# Shaping a minibinder for a Clostridium CheX-like protein

The binder covers a mixed surface on a chemotaxis phosphatase CheX-like domain-containing protein from Clostridium: one face of an N-terminal helix, an exposed strand, and a neighboring strand and loop bearing hydrophobic side chains. All structures and binding outcomes here come from computation, and none has been measured.

Target sequence: MKAEIVNCFVNAFETTLKEKGGFDLSCKYKKAENYIEVSERVGIIIDLFGGSTIHGKVIITMDKEIAQKIIGFLMEGSTVEEIDQDAASALGEYANWITASAATQVQEYGESISNFKVDIEANLDKSGEKISCDGDMPFLSLGYLVDNDDIELSMAIA

Starting binder: MDEKIEYVTEDGVTLEFVKEGDEVVFKAYDEDGEEILEEDLETDEDIKIAGLKKLWDVIFHLLAR

Modelled complex:
């Protein structure tokens, strides 16, 4: 995992939330983890694979309140109570914006993102499965506070 | 205000990576908060620590943000 590449994803994440939603992020904690669970939260799971030079997983987990704000922003202020198929599609578009921003930045370091897949999990009343990366690579995570709600960026990329 | 990256092993050992000046310092603590010297760590923990040490540059940059 290279520092400049991780920084591209951190920048893409922070910039997207600030510019595409107006979130005022405050970093609360930093940790390493062997796996991520999307338990009682909403998760965006981005898999980087294929012919790209960067492989691994980028995972964004958030309290339901933050997910609703993102979905509402994308659906022009619509109220969202459940994470249905349209809501999940909106979160997928948000993930595409973050990934595209990171892809532009990593080009400055001779890297590329050509293939990725986005999965959305909404496990609001149950535990999610443990998500790990190949080769036992740990996730490096940044936790942020948005008002009283939590959002976490987790990265295992090589 | 968090100047550290924490990793908790399956056995409950806490590994801390702390920025001290221009360096990252690693320390380990048992479940009671007592420091464990690196030479006293178990083999499984040594493998995890070795993996995290390969990420030293990333850990330093994240601590510096």
């Amino acid at each position: 995992m290279k520092a400049e590449i991780v920084n591209c994803f951190v920048n893409a994440f922070e910039t997207t939330l600030k510019e595409k939603g107006g979130f005022d992020l405050s970093c609360k904690y930093k940790k390493a983890e062997n796996y991520i669970e999307v338990s009682e939260r909403v998760g965006i799971i981005i898999d980087l694979f294929g012919g790209s030079t960067i492989h691994g997983k980028v995972i964004i987990t958030m309290d339901k309140e933050i997910a609703q704000k993102i979905i509402g922003f994308l659906m022009e202020g619509s109220t969202v109570e459940e994470i249905d198929q349209d809501a999940a599609s909106a979160l997928g578009e948000y993930a595409n914006w973050i990934t595209a921003s990171a892809a532009t930045q990593v080009q400055e370091y001779g890297e590329s993102i050509s293939n990725f897949k986005v999965d959305i999990e909404a496990n609001l009343d149950k535990s999610g499965e443990k998500i790990s990366c190949d080769g036992d690579m740990p996730f490096l995570s940044l936790g942020y506070l948005v008002d009283n709600d939590d959002i976490e960026l987790s990265m295992a990329i090589a | 205000m968090d100047e550290k990256i924490e990793y908790v092993t399956e056995d409950g050992v806490t590994l801390e990576f702390v920025k001290e000046g221009d360096e990252v310092v690693f320390k380990a603590y048992d479940e009671d908060g007592e420091e464990i010297l690196e030479e006293d760590l178990e083999t499984d923990e040594d493998i995890k620590i070795a993996g995290l040490k390969k990420l030293w540059d990333v850990i330093f940059h994240l601590l510096a943000r």

The binder's first strand runs along target K30 to N34, with a backbone hydrogen bond from binder E6 to target A32. Its helix lies across target M1, A3, V6, P138, L140 and L142. Each step modifies the running best, initially this design.

## Step 1: E35Q

E35Q ranks far lower than the starting design. Binder E35 sits in a loop with no steady target contact, yet removing its charge leaves the complex without a reliable predicted pose. The contacts do not explain this, and E35 stays.

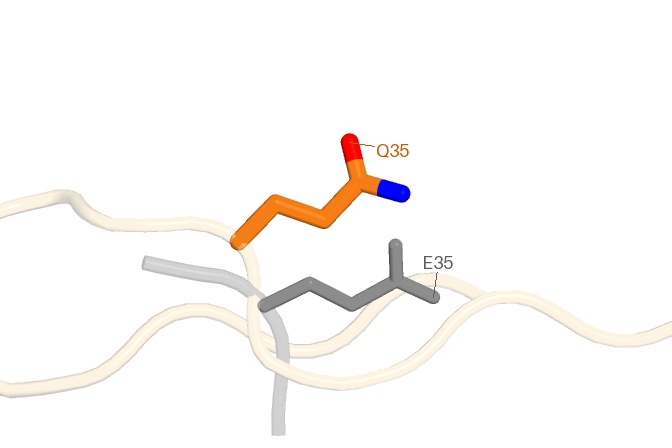
E35Q laid onto the earlier pose, old side chain gray and new orange, with no target residue (blue in these close-ups) near enough to draw. Dashes in these pictures mark polar contacts in a single prediction; only those that persist from model to model count as bonds in the text.

## Step 2: H61A

H61A outperforms the starting design in silico and becomes the running best. In the binder's helix, H61 packs against target A3, whereas alanine only grazes target A3 and N7. A small, helix-favoring residue may let the two helices settle together more easily than the bulky, polar ring does.

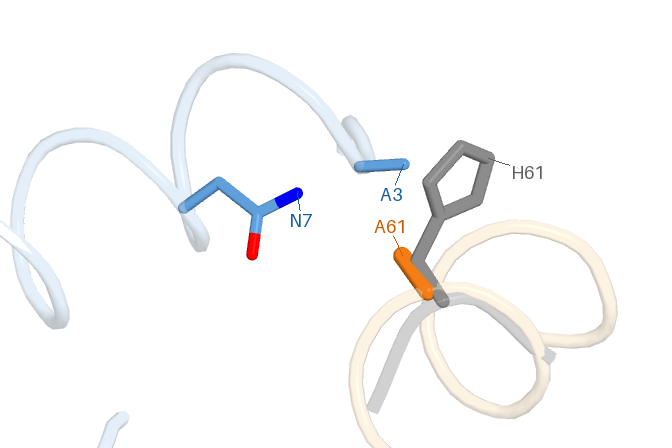
H61A beside target A3 and N7.

## Step 3: L63F

L63F underperforms by a wide margin and is dropped. Binder L63, near the end of the helix, only brushes target K30, but with phenylalanine no dependable binding mode emerges. So light a contact hardly explains the loss; the leucine's shape may matter to the binder's own packing.

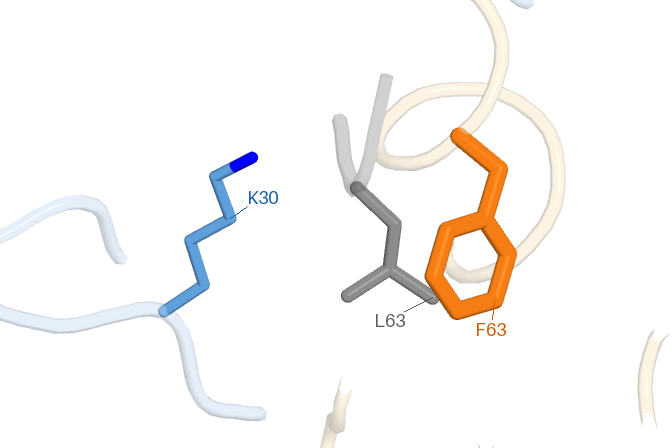
L63F near target K30.

## Step 4: L63P

L63P also ranks far lower, and leucine stays. The faint contact with target K30 gives way to an uncertain pose. Proline lacks the backbone NH that a helix needs, so it could additionally distort the turn holding binder L62 against the target.

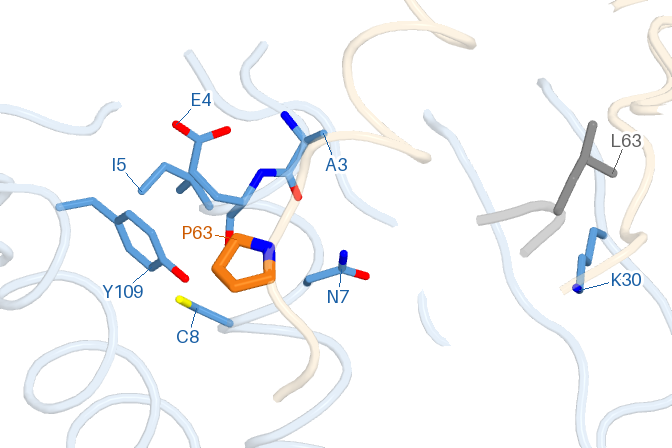
L63P laid onto the earlier pose, with target residues including A3, N7 and K30.

## Step 5: R65L

With R65L, the design falls far below the running best and is discarded. The binder's terminal R65 hydrogen-bonds to target N7 and N11, packs on V10 and forms a salt bridge with E14. Leucine offers none of that polar chemistry, a likely reason the model cannot place the binder with confidence.

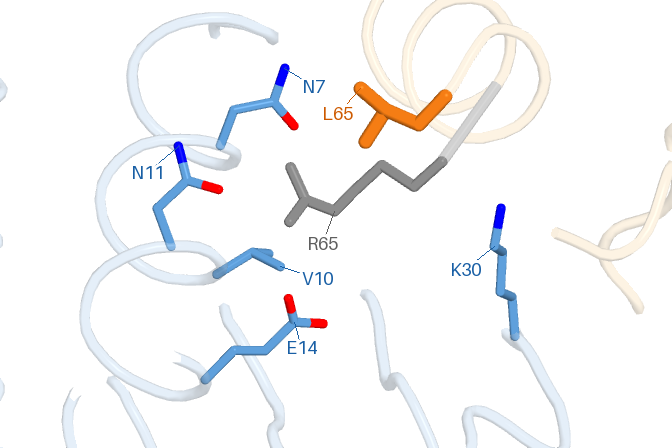
R65L with target N7, V10, N11, E14 and K30.

## Step 6: L63A

L63A underperforms heavily in silico and is not kept. Again, a residue that scarcely reaches target K30 is replaced and the pose becomes unreliable. Alanine suits helices, so helix breaking cannot be the common cause. The results with larger, smaller and kinked residues suggest that leucine's particular fit supports this end of the binder.

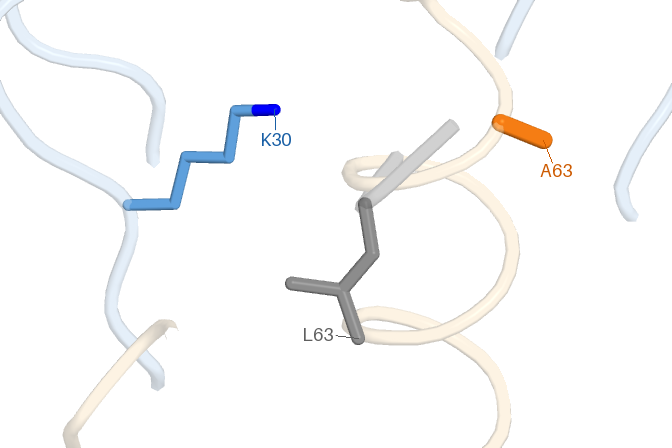
L63A laid onto the earlier pose, near target K30.

## Step 7: R65I

R65I ranks far lower, with no trustworthy pose, so arginine remains. Like leucine, isoleucine could in principle cover target V10, but it cannot hydrogen-bond to N7 and N11 or pair with E14. Hydrophobic bulk alone appears insufficient on this largely polar helix face.

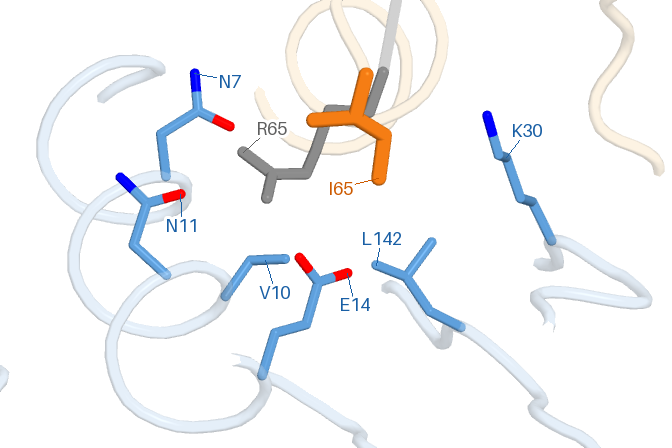
R65I laid onto the earlier pose, with target residues including N7, V10, N11 and E14.

## Step 8: G51R

G51R outperforms the running best and is carried forward. Glycine at this binder helix position has no steady target contact, while arginine reaches a salt bridge with D136 in a target loop. Binder K48 also gains packing on target N34, and binder L52 on target A32, though binder Y7 loses target E33. The charge pair and a steadier helix plausibly both contribute.

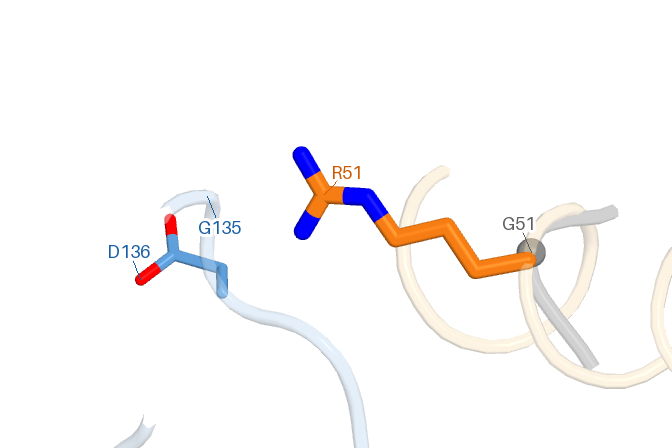
G51R with target G135 and D136.

## Step 9: F26A

F26A ranks lower and is set aside. Neither side chain at this position, in the binder's third strand, makes steady target contact, although binder K48 loses its packing on target N34. The cost is probably indirect: removing a large aromatic ring may loosen the fold that presents the interface.

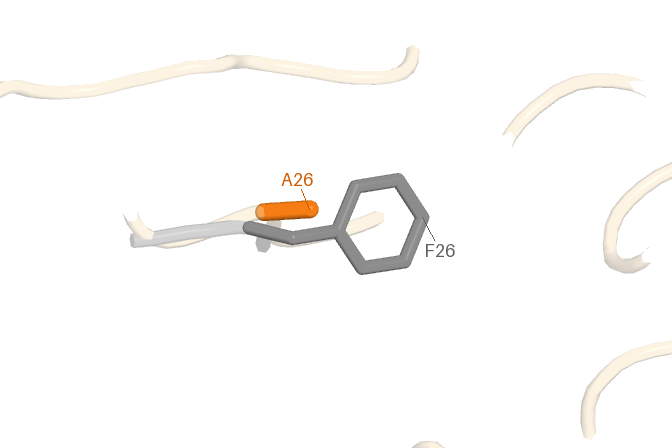
F26A, with no target residue close enough to draw.

## Step 10: W56E

W56E ranks higher and becomes the running best. Neither tryptophan nor glutamate at this binder helix position steadily touches the target, and binder L55 actually loses its packing on target P138. The contacts do not account for the gain; glutamate may simply suit the binder's helix better.

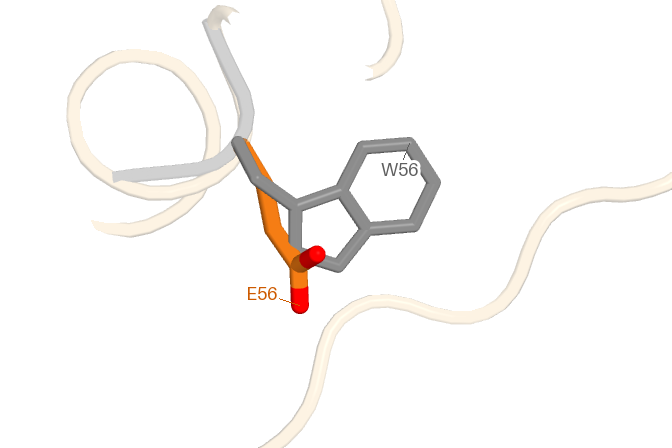
W56E, with no target residue in range.

## Step 11: K48M

K48M ranks about level with the running best and is not adopted. In the binder's helix, lysine packs on target N34, which methionine only skims. Binder L55 regains target P138, while binder R51 loses the hydrogen bonds it has by now formed to the backbone of target G135 and D136. These shifts may offset each other.

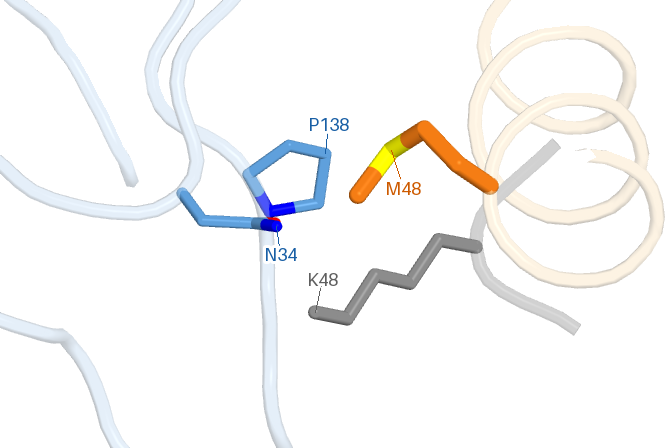
K48M with target N34 and P138.

## Step 12: K4P

K4P leaves the ranking essentially unchanged, so K4 stays. Both residues make only glancing contact with target K30 from the binder's N-terminal loop. Binder L63 gains a backbone hydrogen bond to K30, without evident benefit. This loop seems to accommodate proline's rigid backbone.

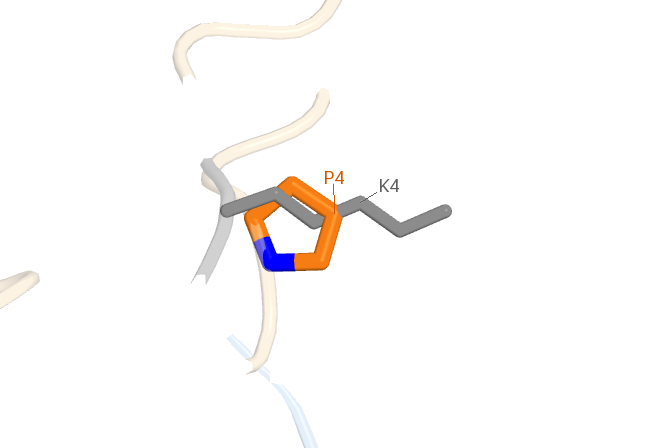
K4P, with no target residue near enough to show.

## Step 13: R51L/R65Q

Together, R51L/R65Q underperform sharply and are rejected. Binder R51 hydrogen-bonds to the backbone of target G135 and D136, while binder R65 engages target N7, V10, N11 and E14. With both positive charges gone, no convincing pose remains. Glutamine can hydrogen-bond but cannot form a salt bridge, which fits the earlier results at position 65, though the pair cannot show which substitution is responsible.

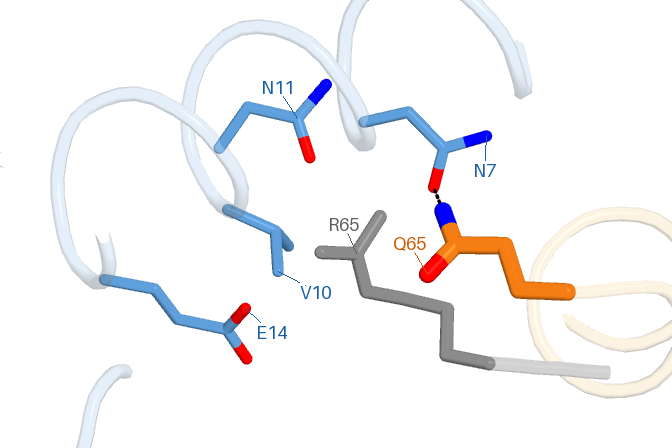
R65Q with target N7, V10, N11 and E14.

## Step 14: L62A

L62A ranks far lower and is abandoned. From the binder's helix, L62 packs into the hydrophobic patch of target V6, L140 and L142, and its backbone hydrogen-bonds to target K30. Alanine keeps the backbone but is too short to fill that space, which likely explains the loss of a well-defined pose.

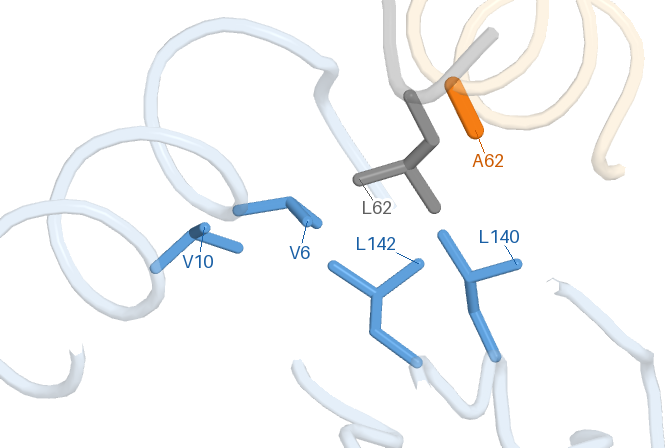
L62A with target V6, V10, L140 and L142.

## Step 15: E35Q

This time E35Q performs on a par with the running best, and it is not retained. Neither residue in this binder loop steadily contacts the target. The contrast with step 1 suggests that a substitution's effect depends on its background, perhaps because the binder now has a more secure modelled pose.

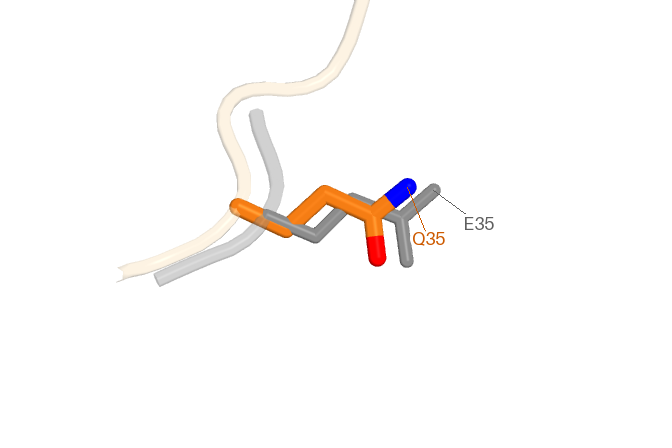
E35Q, with no target residue close enough to appear.

## Step 16: I5K

I5K underperforms badly in silico, so isoleucine stays. On the binder's first strand, I5 packs against target K30 and K31; with lysine, the placement becomes uncertain. A positive charge beside these lysines is probably repelled, and the strand also loses a β-branched residue that favors its shape.

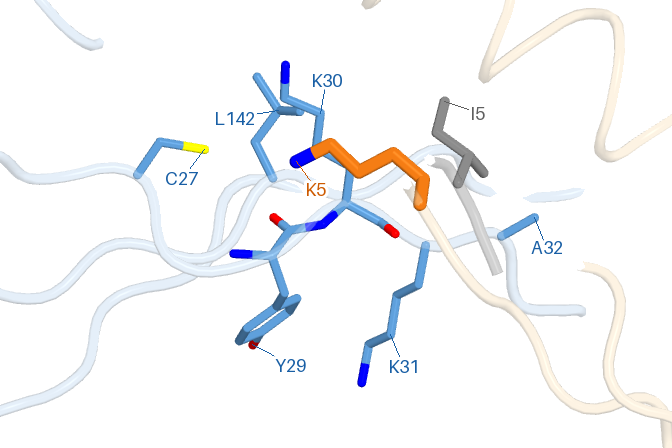
I5K laid onto the earlier pose, with target residues including K30, K31 and A32.

## Step 17: V58F

V58F ranks about the same and is not carried forward. In the binder's helix, valine nestles among target M1, K2, A3, V6 and L140, whereas phenylalanine keeps only A3. Binder A61 gains contacts with target A3 and N7, and binder L55 trades target M1 for P138. Binder L62 loses target L142, and binder R51 its hydrogen bond to the target's D136 backbone. The ring appears to shift the helix without net benefit.

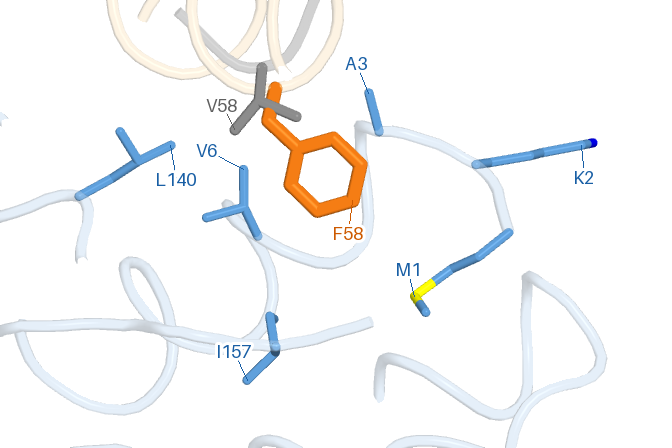
V58F with target residues including M1, K2, A3, V6 and L140.

## Step 18: E3L/Y7W

The pair E3L/Y7W outperforms the running best and is kept. In the binder's N-terminal loop, E3 has no steady target contact, while leucine packs on target C27, K28 and K30. On the binder's first strand, tryptophan gives up tyrosine's hydrogen bond to target N34 but packs on A32, E33 and N34 and reaches P138.

Binder L55 regains target P138 as binder L52 loses it. Binder K48 releases target N34, and binder R51 the backbone of target G135. Broader nonpolar coverage along the target strand may explain the gain, but neither substitution can be credited alone.

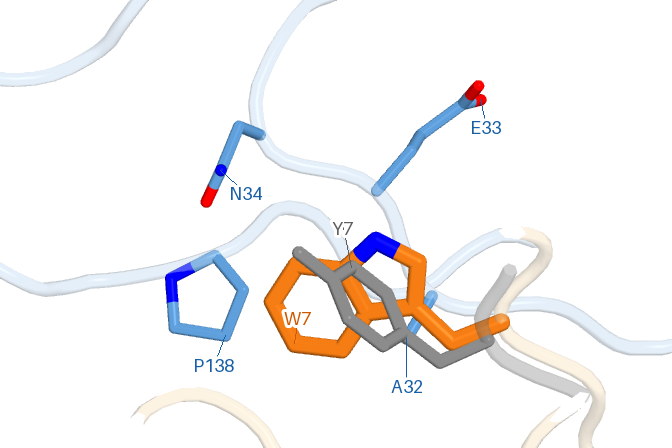
Y7W with target A32, E33, N34 and P138.

## What this target wants

The best design carries E3L/Y7W/G51R/W56E/H61A. It ranks far higher than the start, with a confidently predicted interface.

Final binder: MDLKIEWVTEDGVTLEFVKEGDEVVFKAYDEDGEEILEEDLETDEDIKIARLKKLEDVIFALLAR

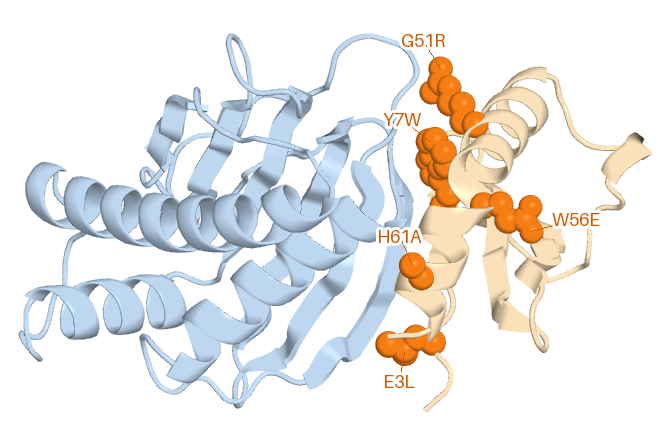
The final complex, target pale blue and binder pale orange, with side chains that differ from the start as orange spheres.

The predictions favor a binder strand paired with the target's, through backbone hydrogen bonds from binder E6 to target K30 and A32. Nonpolar side chains accompany it: binder I5, along with L3 and W7, whose benefit is seen only jointly.

On the binder's helix, they favor aliphatic packing. L62 fills the patch of target V6, L140 and L142, supported by binder L55, V58 and I59, with a small residue at binder position 61. Arginines suit the polar margins: binder R51 pairs with target D136, and binder R65 with target E14, N7 and N11.

The modelled outcomes argue against lysine at binder position 5, shrinking L62, or making position 65 hydrophobic. They also favor keeping binder F26 and L63 and choosing glutamate at position 56, although these residues have little or no contact with the target.